# Substitutions in a nanobody designed against PqqA binding protein

Target, PqqA binding protein: MSSPSKNDIPCLSKLYRLQWEKAQDAYVLLYPEGMVKLNESAGEILSRVDGTKSISCITEELEKKFGVADLLDDVLSFVELANQQGWLISDKANGEEKVDNN

Starting nanobody, numbered sequentially along the chain: QVQLQESGGGLVQPGGSLRLSCAASGFTFRVYTMSWVRQAPGEGREWVSSIRPYSGTTYYADSVKGRFTIARDNVKNTLYLLMDSLKSDDTAVYYCAREMPLFIGDDISWGQGTQVTVSS

Structure prediction before any mutation:
């Protein structure tokens, strides 16, 4: 498991859907066998993980929204933990282009 | 299961030194912000120091700056607090804390604490 860097662009695995669950007052990740209830931090990060934003970009958005500095380590920590859970994919590890070799 | 075990506390005279350790297991230690928090008798909890996982940036409460040093060993999964120039006001139970990512006060895992007593 390699550590993420600020320039990585994380994307949610196709096995998961992020959804706001009004009854839980929280974001959830839905997958075929169930769901994961997310805490506020996880929801704030994952709602910005759309395959177009680097970890740096996500960090800047969160710092602006909450009026704080120095969140990069927190976002890196979350991304590494989310990768360990199989929630996220990288361009190299799980791209459909990978199976289309030449 | 998250486990945090503090050690190294004891009785010291004012001006003395102690080194606290916190052995961590059951989670990926190197990816978390780790903190020391203390609680004096009859007082609320007081944040003492934190260390970031990737940058290694350290933070200290004003009451301990220049006297305490936080460090981590990601190979041994151990957090340290080197306490110098101890004062009677430093008497407290010291807790190791694992902070969840982001500043918003999500779940914190705590150790059982180690007693530090500074008395003449």
């Amino acid at each position: 498991m390699s550590s993420p860097s600020k320039n990585d662009i994380p994307c949610l695995s196709k096995l998961y859907r992020l959804q706001w669950e009004k009854a839980q007052d929280a974001y959830v990740l839905l997958y075929p066998e169930g769901m994961v209830k997310l805490n506020e931090s996880a929801g704030e990060i994952l709602s910005r993980v759309d395959g177009t934003k680097s970890i740096s970009c996500i960090t800047e958005e969160l710092e602006k929204k909450f009026g704080v500095a120095d969140l990069l380590d927190d976002v890196l920590s979350f991304v590494e933990l989310a990768n360990q859970q199989g929630w996220l994919i990288s361009d190299k590890a799980n791209g459909e282009e990978k199976v289309d070799n030449n | 299961q998250v486990q945090l075990q503090e050690s190294g506390g004891g009785l010291v005279q004012p001006g003395g030194s102690l080194r606290l350790s916190c052995a961590a297991s059951g989670f990926t230690f190197r990816v978390y912000t780790m903190s020391w928090v203390r609680q004096a008798p009859g007082e609320g909890r007081e944040w003492v120091s934190s260390i970031r996982p990737y940058s290694g940036t350290t933070y200290y409460a004003d009451s301990v700056k220049g006297r305490f040093t936080i460090a981590r060993d990601n190979v041994k999964n151990t957090l340290y607090l080197l306490m110098d120039s101890l004062k009677s006001d430093d008497t407290a139970v010291y807790y190791c804390a694992r902070e969840m990512p982001l500043f918003i006060g999500d779940d914190i895992s705590w150790g059982q604490g180690t007693q530090v007593t500074v008395s003449s």

All structures and binding effects described here were computed rather than measured.

## 1. Mutant R52Y

The binder bearing R52Y in CDR2 was predicted to underperform the starting design. R52 had formed salt bridges with target D70 and D74, hydrogen-bonded to the D70 backbone and rested against D73. The mutant could not be placed reliably, plausibly because a neutral tyrosine could not complement this acidic patch. R52 was retained.

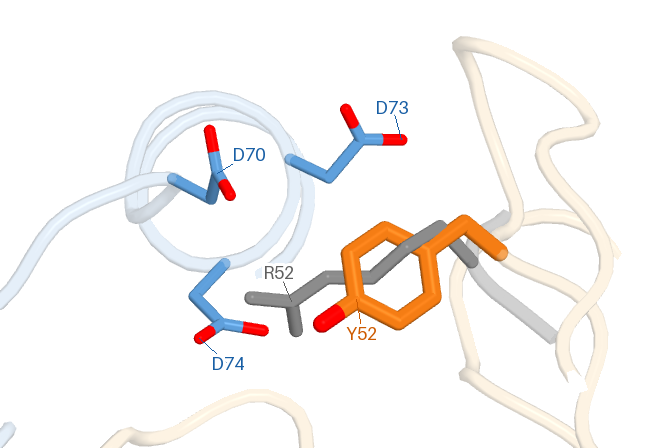
R52Y beside target D70, D73 and D74, with the old side chain gray, the new one orange and target residues blue. Dashes in these pictures mark polar contacts in a single prediction; the text goes by what most predictions agree on, which may be fewer bonds.

## 2. Mutant V31N

When V31N was introduced into CDR1, predicted binding weakened, and the substitution was discarded. V31 had lain against target E80 and L81, with its backbone hydrogen-bonded to S77. No dependable complex emerged for the mutant; a polar amide may have been a poor neighbor for the target's leucine.

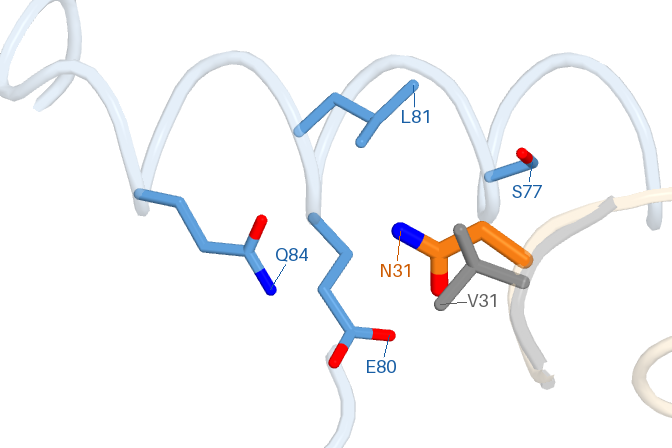
V31N with target S77, E80, L81 and Q84.

## 3. Mutant P101V

The P101V mutant was expected to bind about as well as the starting design. This CDR3 proline had contacted target D74, S77 and F78, whereas valine made no persistent contact. Binder V31 gained packing against target S77, and binder F103 lost contact with target F66. These changes did not readily explain the neutral result, and P101 stayed.

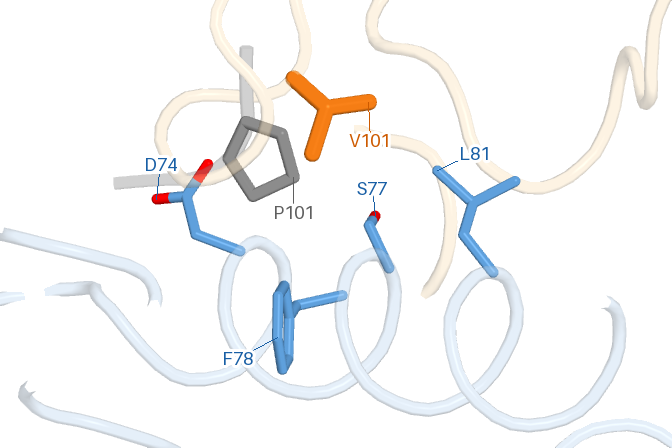
P101V with target D74, S77, F78 and L81.

## 4. Mutant L102G

The binder bearing L102G in CDR3 outperformed the starting design in the predictions and became the best design so far. L102 had packed against target S41, I45, L71 and D74, with a backbone hydrogen bond to D74; glycine only grazed S41 and D74. However, neighboring binder F103 gained contacts with target E44 and L62. Removing the leucine may have given the loop the room or flexibility to seat that ring better.

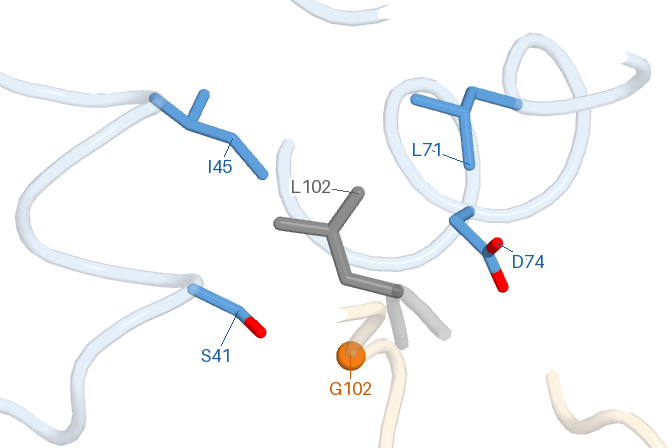
L102G with target S41, I45, L71 and D74.

## 5. Mutant Y59P/I104S

When Y59P in CDR2 and I104S in CDR3 were added, computed binding improved, and both were carried forward. Proline gave up the hydrogen bond from Y59 to target D70. I104 had rested on target E40 and F66, while serine only brushed E40 and S41. A new hydrogen bond between binder T28 and target Q84 may have offset these losses, but neither substitution could be credited separately.

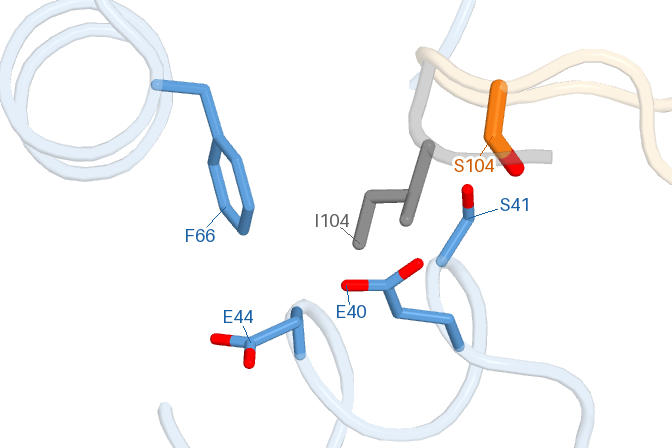
I104S with target E40, S41, E44 and F66.

## 6. Mutant Y54R

The Y54R mutant was expected to bind far less tightly than the best design so far and was rejected. In CDR2, Y54 had stretched along target D73, L76 and S77, hydrogen-bonding to E80 and, through its backbone, to D73. The mutant had no reliable binding geometry, suggesting that a positive charge could not replace the ring's fit against this helix, despite the nearby acids.

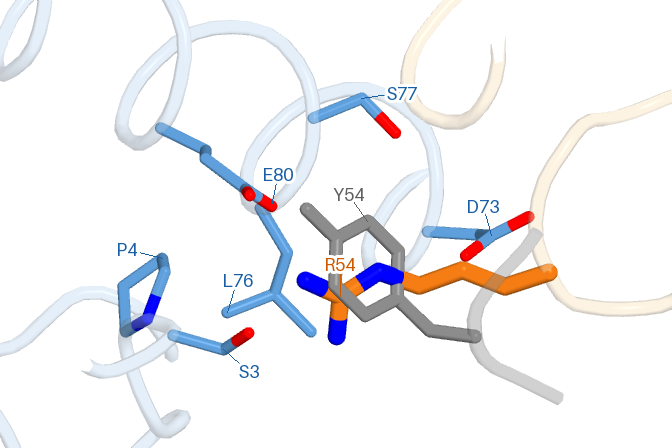
Y54R with target D73, L76, S77 and E80.

## 7. Mutant R30D/P101L

The binder bearing R30D and P101L was predicted to fall far short of the best design so far, and neither was kept. R30 in CDR1 had formed a salt bridge with target E80, and P101 had contacted target D74, S77, F78 and L81. The mutant's placement was uncertain. Repulsion between acids or crowding by leucine could have contributed, but the effects were not separated.

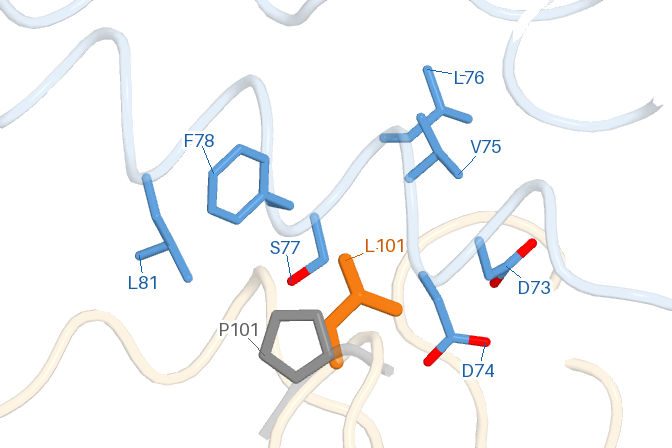
P101L, overlaid on the earlier design's pose, with target D74, S77, F78 and L81.

## 8. Mutant F103T

When F103T was introduced into CDR3, predicted binding weakened greatly, so F103 was retained. Its ring had nestled among target S41, E44, L62, F66 and L71, and its backbone had hydrogen-bonded to S41. The mutant yielded no trustworthy complex; threonine was probably too small and polar for this largely hydrophobic site.

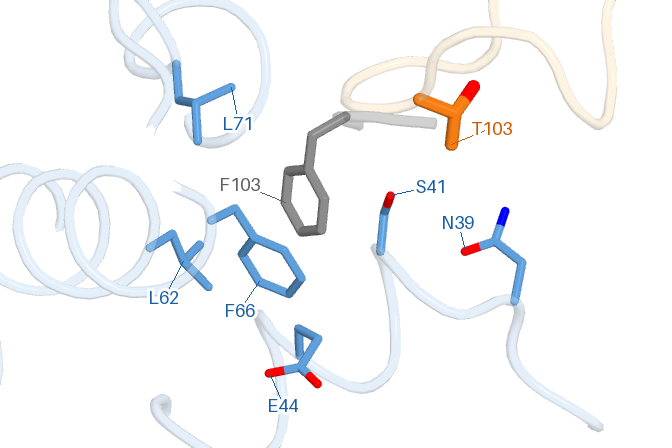
F103T, overlaid on the earlier design's pose, with target S41, E44, L62, F66 and L71.

## 9. Mutant G56S

The G56S mutant was expected to bind much more weakly than the best design so far and was dropped. G56 in CDR2 had made no lasting target contact, and the mutant could not be positioned with confidence, so contacts offered no explanation. The loop may have needed a backbone conformation more accessible to glycine.

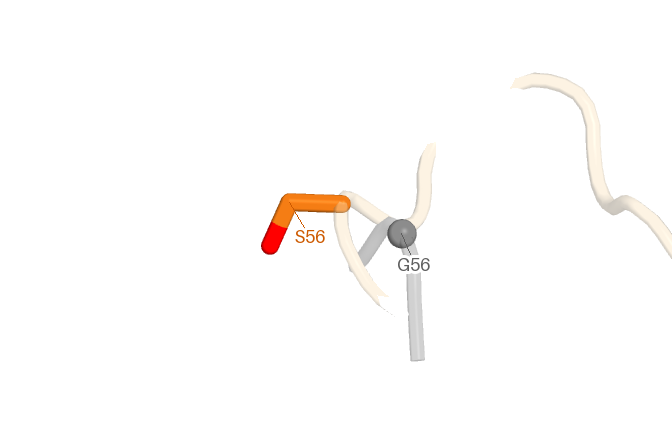
G56S, with no target residue close enough to be drawn.

## 10. Mutant P53S

The binder bearing P53S was predicted to underperform the best design so far by a wide margin. P53 had leaned on target D73, and no dependable arrangement was found with serine. Proline restricts the backbone and may have held adjacent CDR2 residues in place. It was kept.

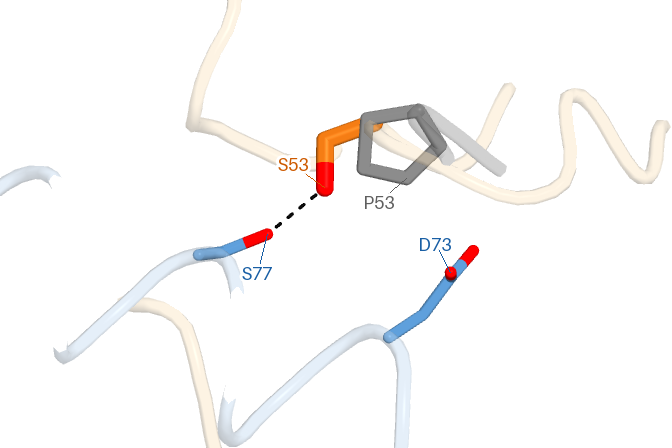
P53S with target D73 and S77.

## 11. Mutant F103L

With F103L introduced, modelled binding weakened, and the substitution was not adopted. Leucine preserved the backbone hydrogen bond to target S41 and the packing against S41, E44, L62, F66 and L71. The unchanged partners did not explain the decline, although a smaller aliphatic group may have filled the site less completely. That reading also fitted the larger loss with threonine.

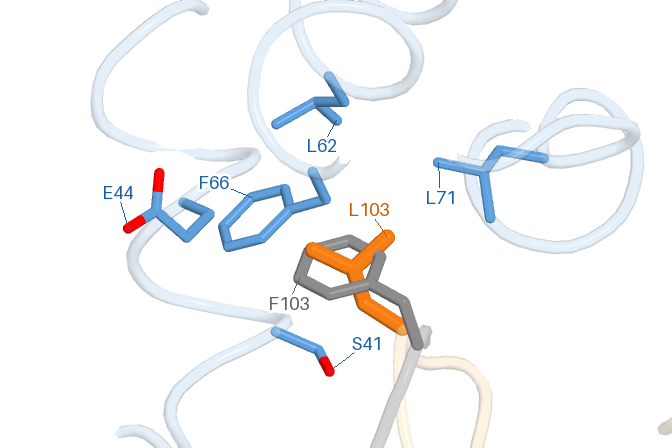
F103L with target S41, E44, L62, F66 and L71.

## 12. Mutant S104K

The S104K mutant was expected to bind more tightly than the best design so far and replaced it. Where serine had only skimmed target E40 and S41, lysine packed against E40 and F66 and formed a salt bridge with E40. Its hydrocarbon stem apparently recovered the packing once made by isoleucine, while its tip added a complementary charge.

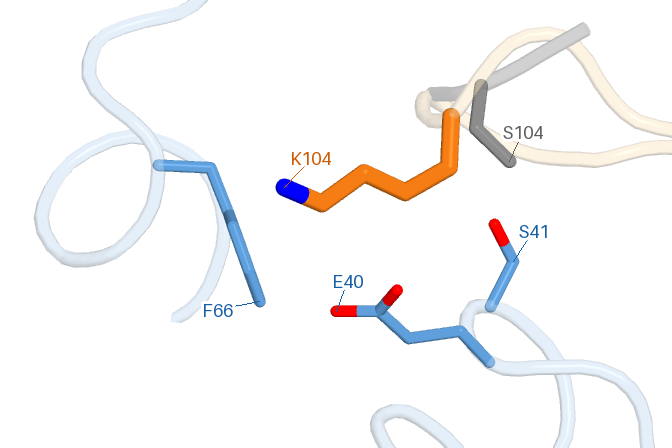
S104K with target E40, S41 and F66.

## 13. Mutant Y54F/S55N

The binder bearing Y54F and S55N fared far worse in the predictions than the best design so far, and both were discarded. Y54 had hydrogen-bonded to target E80, and S55 to target D73, which both backbones also engaged. The mutant's binding mode was unresolved. Loss of the tyrosine hydroxyl, the greater bulk of asparagine, or both may have disrupted this network.

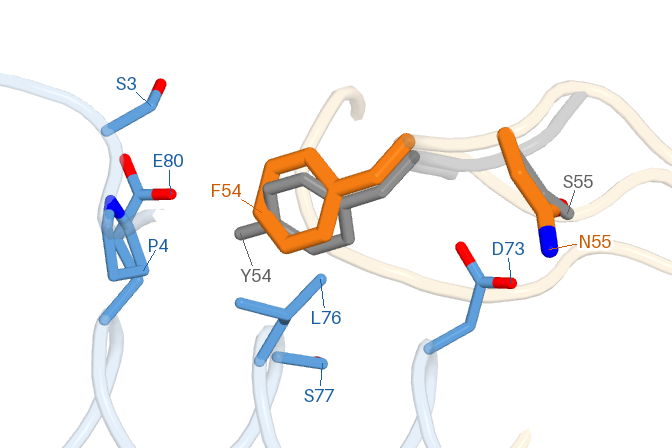
Y54F and S55N, overlaid on the earlier design's pose, with target D73, L76, S77 and E80.

## 14. Mutant G102L/K104F

When G102L and K104F were introduced, predicted binding weakened sharply, and neither was retained. G102 had by then acquired a backbone hydrogen bond to target D74, whereas leucine contacted only S41. F104 lay against target E40, S41 and F66 but lacked lysine's salt bridge. Binder R30, P101 and F103 also lost contacts with target S3, F78 and E44, respectively. The result agreed with the earlier gains from glycine and lysine, without isolating either substitution.

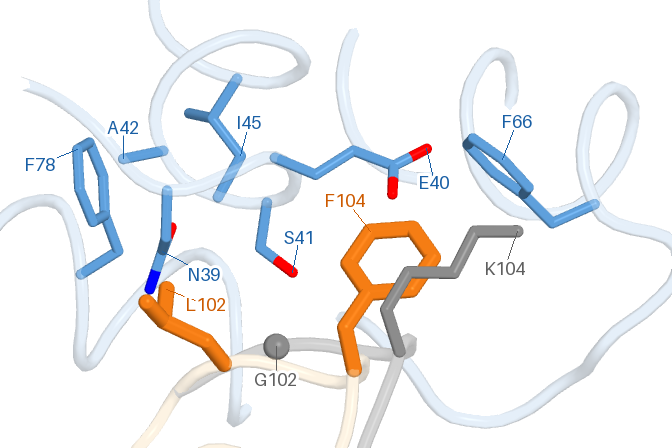
G102L and K104F with target E40, S41, I45, F66 and F78.

## 15. Mutant Y54V

The Y54V mutant was expected to bind far less tightly than the best design so far, and Y54 stayed. No reliable complex was obtained. Short, branched valine presumably could neither span target D73, L76 and S77 as tyrosine had nor replace its hydrogen bond to E80.

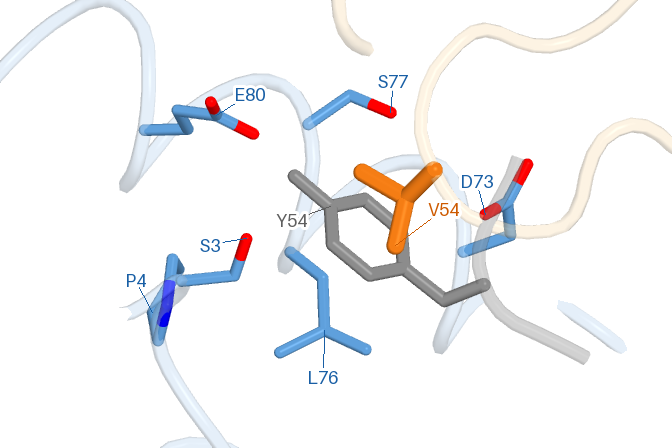
Y54V with target D73, L76, S77 and E80.

## 16. Mutant V31L/Y54R

The binder bearing V31L and Y54R was predicted to greatly underperform the best design so far and was set aside. L31 still touched target E80 and L81 but lost the backbone hydrogen bond to S77. R54 contacted target D73 and L76, hydrogen-bonded to S77 and formed a salt bridge with E80, yet lost the backbone bond to D73.

Elsewhere, binder D106 packed against target N39 and approached the like-charged E40, while binder R30, R52 and P101 lost contacts with target S3, D73 and D74, respectively. Y54R alone had been strongly unfavorable in an earlier background and may have sufficed here; the contribution of V31L remained unknown.

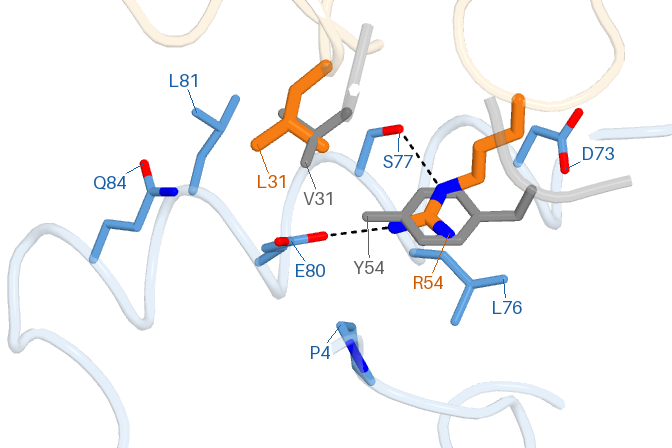
V31L and Y54R with target D73, L76, S77, E80 and L81.

## 17. Mutant R30K

When R30K was introduced, computed binding weakened, and R30 was kept. Arginine had formed a hydrogen bond with target S3 and a salt bridge with E80, whereas lysine scarcely reached E80. Because the charge was conserved, arginine's length and broad guanidinium group probably mattered.

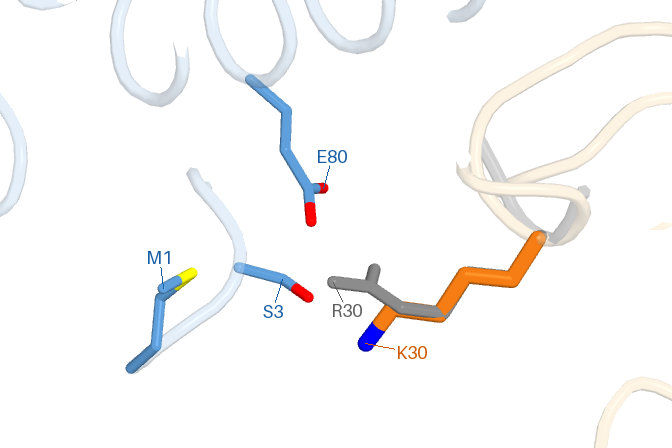
R30K with target M1, S3 and E80.

## Final design and predicted preferences

The best design overall was mutant 12, which carried Y59P, L102G and I104K relative to the start. It was predicted to bind far better than the starting nanobody, with a confidently modelled interface.

Final sequence: QVQLQESGGGLVQPGGSLRLSCAASGFTFRVYTMSWVRQAPGEGREWVSSIRPYSGTTPYADSVKGRFTIARDNVKNTLYLLMDSLKSDDTAVYYCAREMPGFKGDDISWGQGTQVTVSS

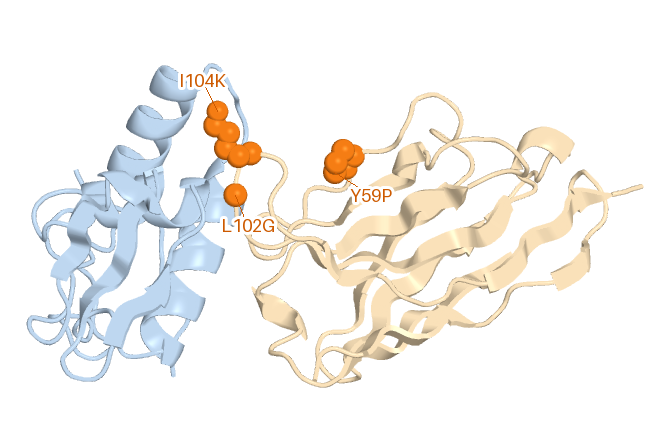
The final complex, with the target pale blue, the binder pale orange and side chains that differ from the start as orange spheres.

Along the target helix bearing D73, D74 and E80, the predictions favored arginines at binder positions 30 and 52 for salt bridges, a compact nonpolar valine at 31, and tyrosine at 54 for combined packing and hydrogen bonding. They also favored keeping binder P53 and G56, probably for loop shape. Binder S55 hydrogen-bonded to the same helix, although it was never varied alone.

In CDR3, the predictions favored an aromatic F103 against target L62, F66 and L71, a glycine beside it at 102, and a lysine at 104 to pair with target E40. Binder position 101 tolerated valine in the starting background, and Y59 appeared dispensable. The changes to avoid were shrinking F103, replacing Y54 or either arginine, placing a polar amide at 31, altering P53 or G56, and putting bulky hydrophobic residues at both 102 and 104.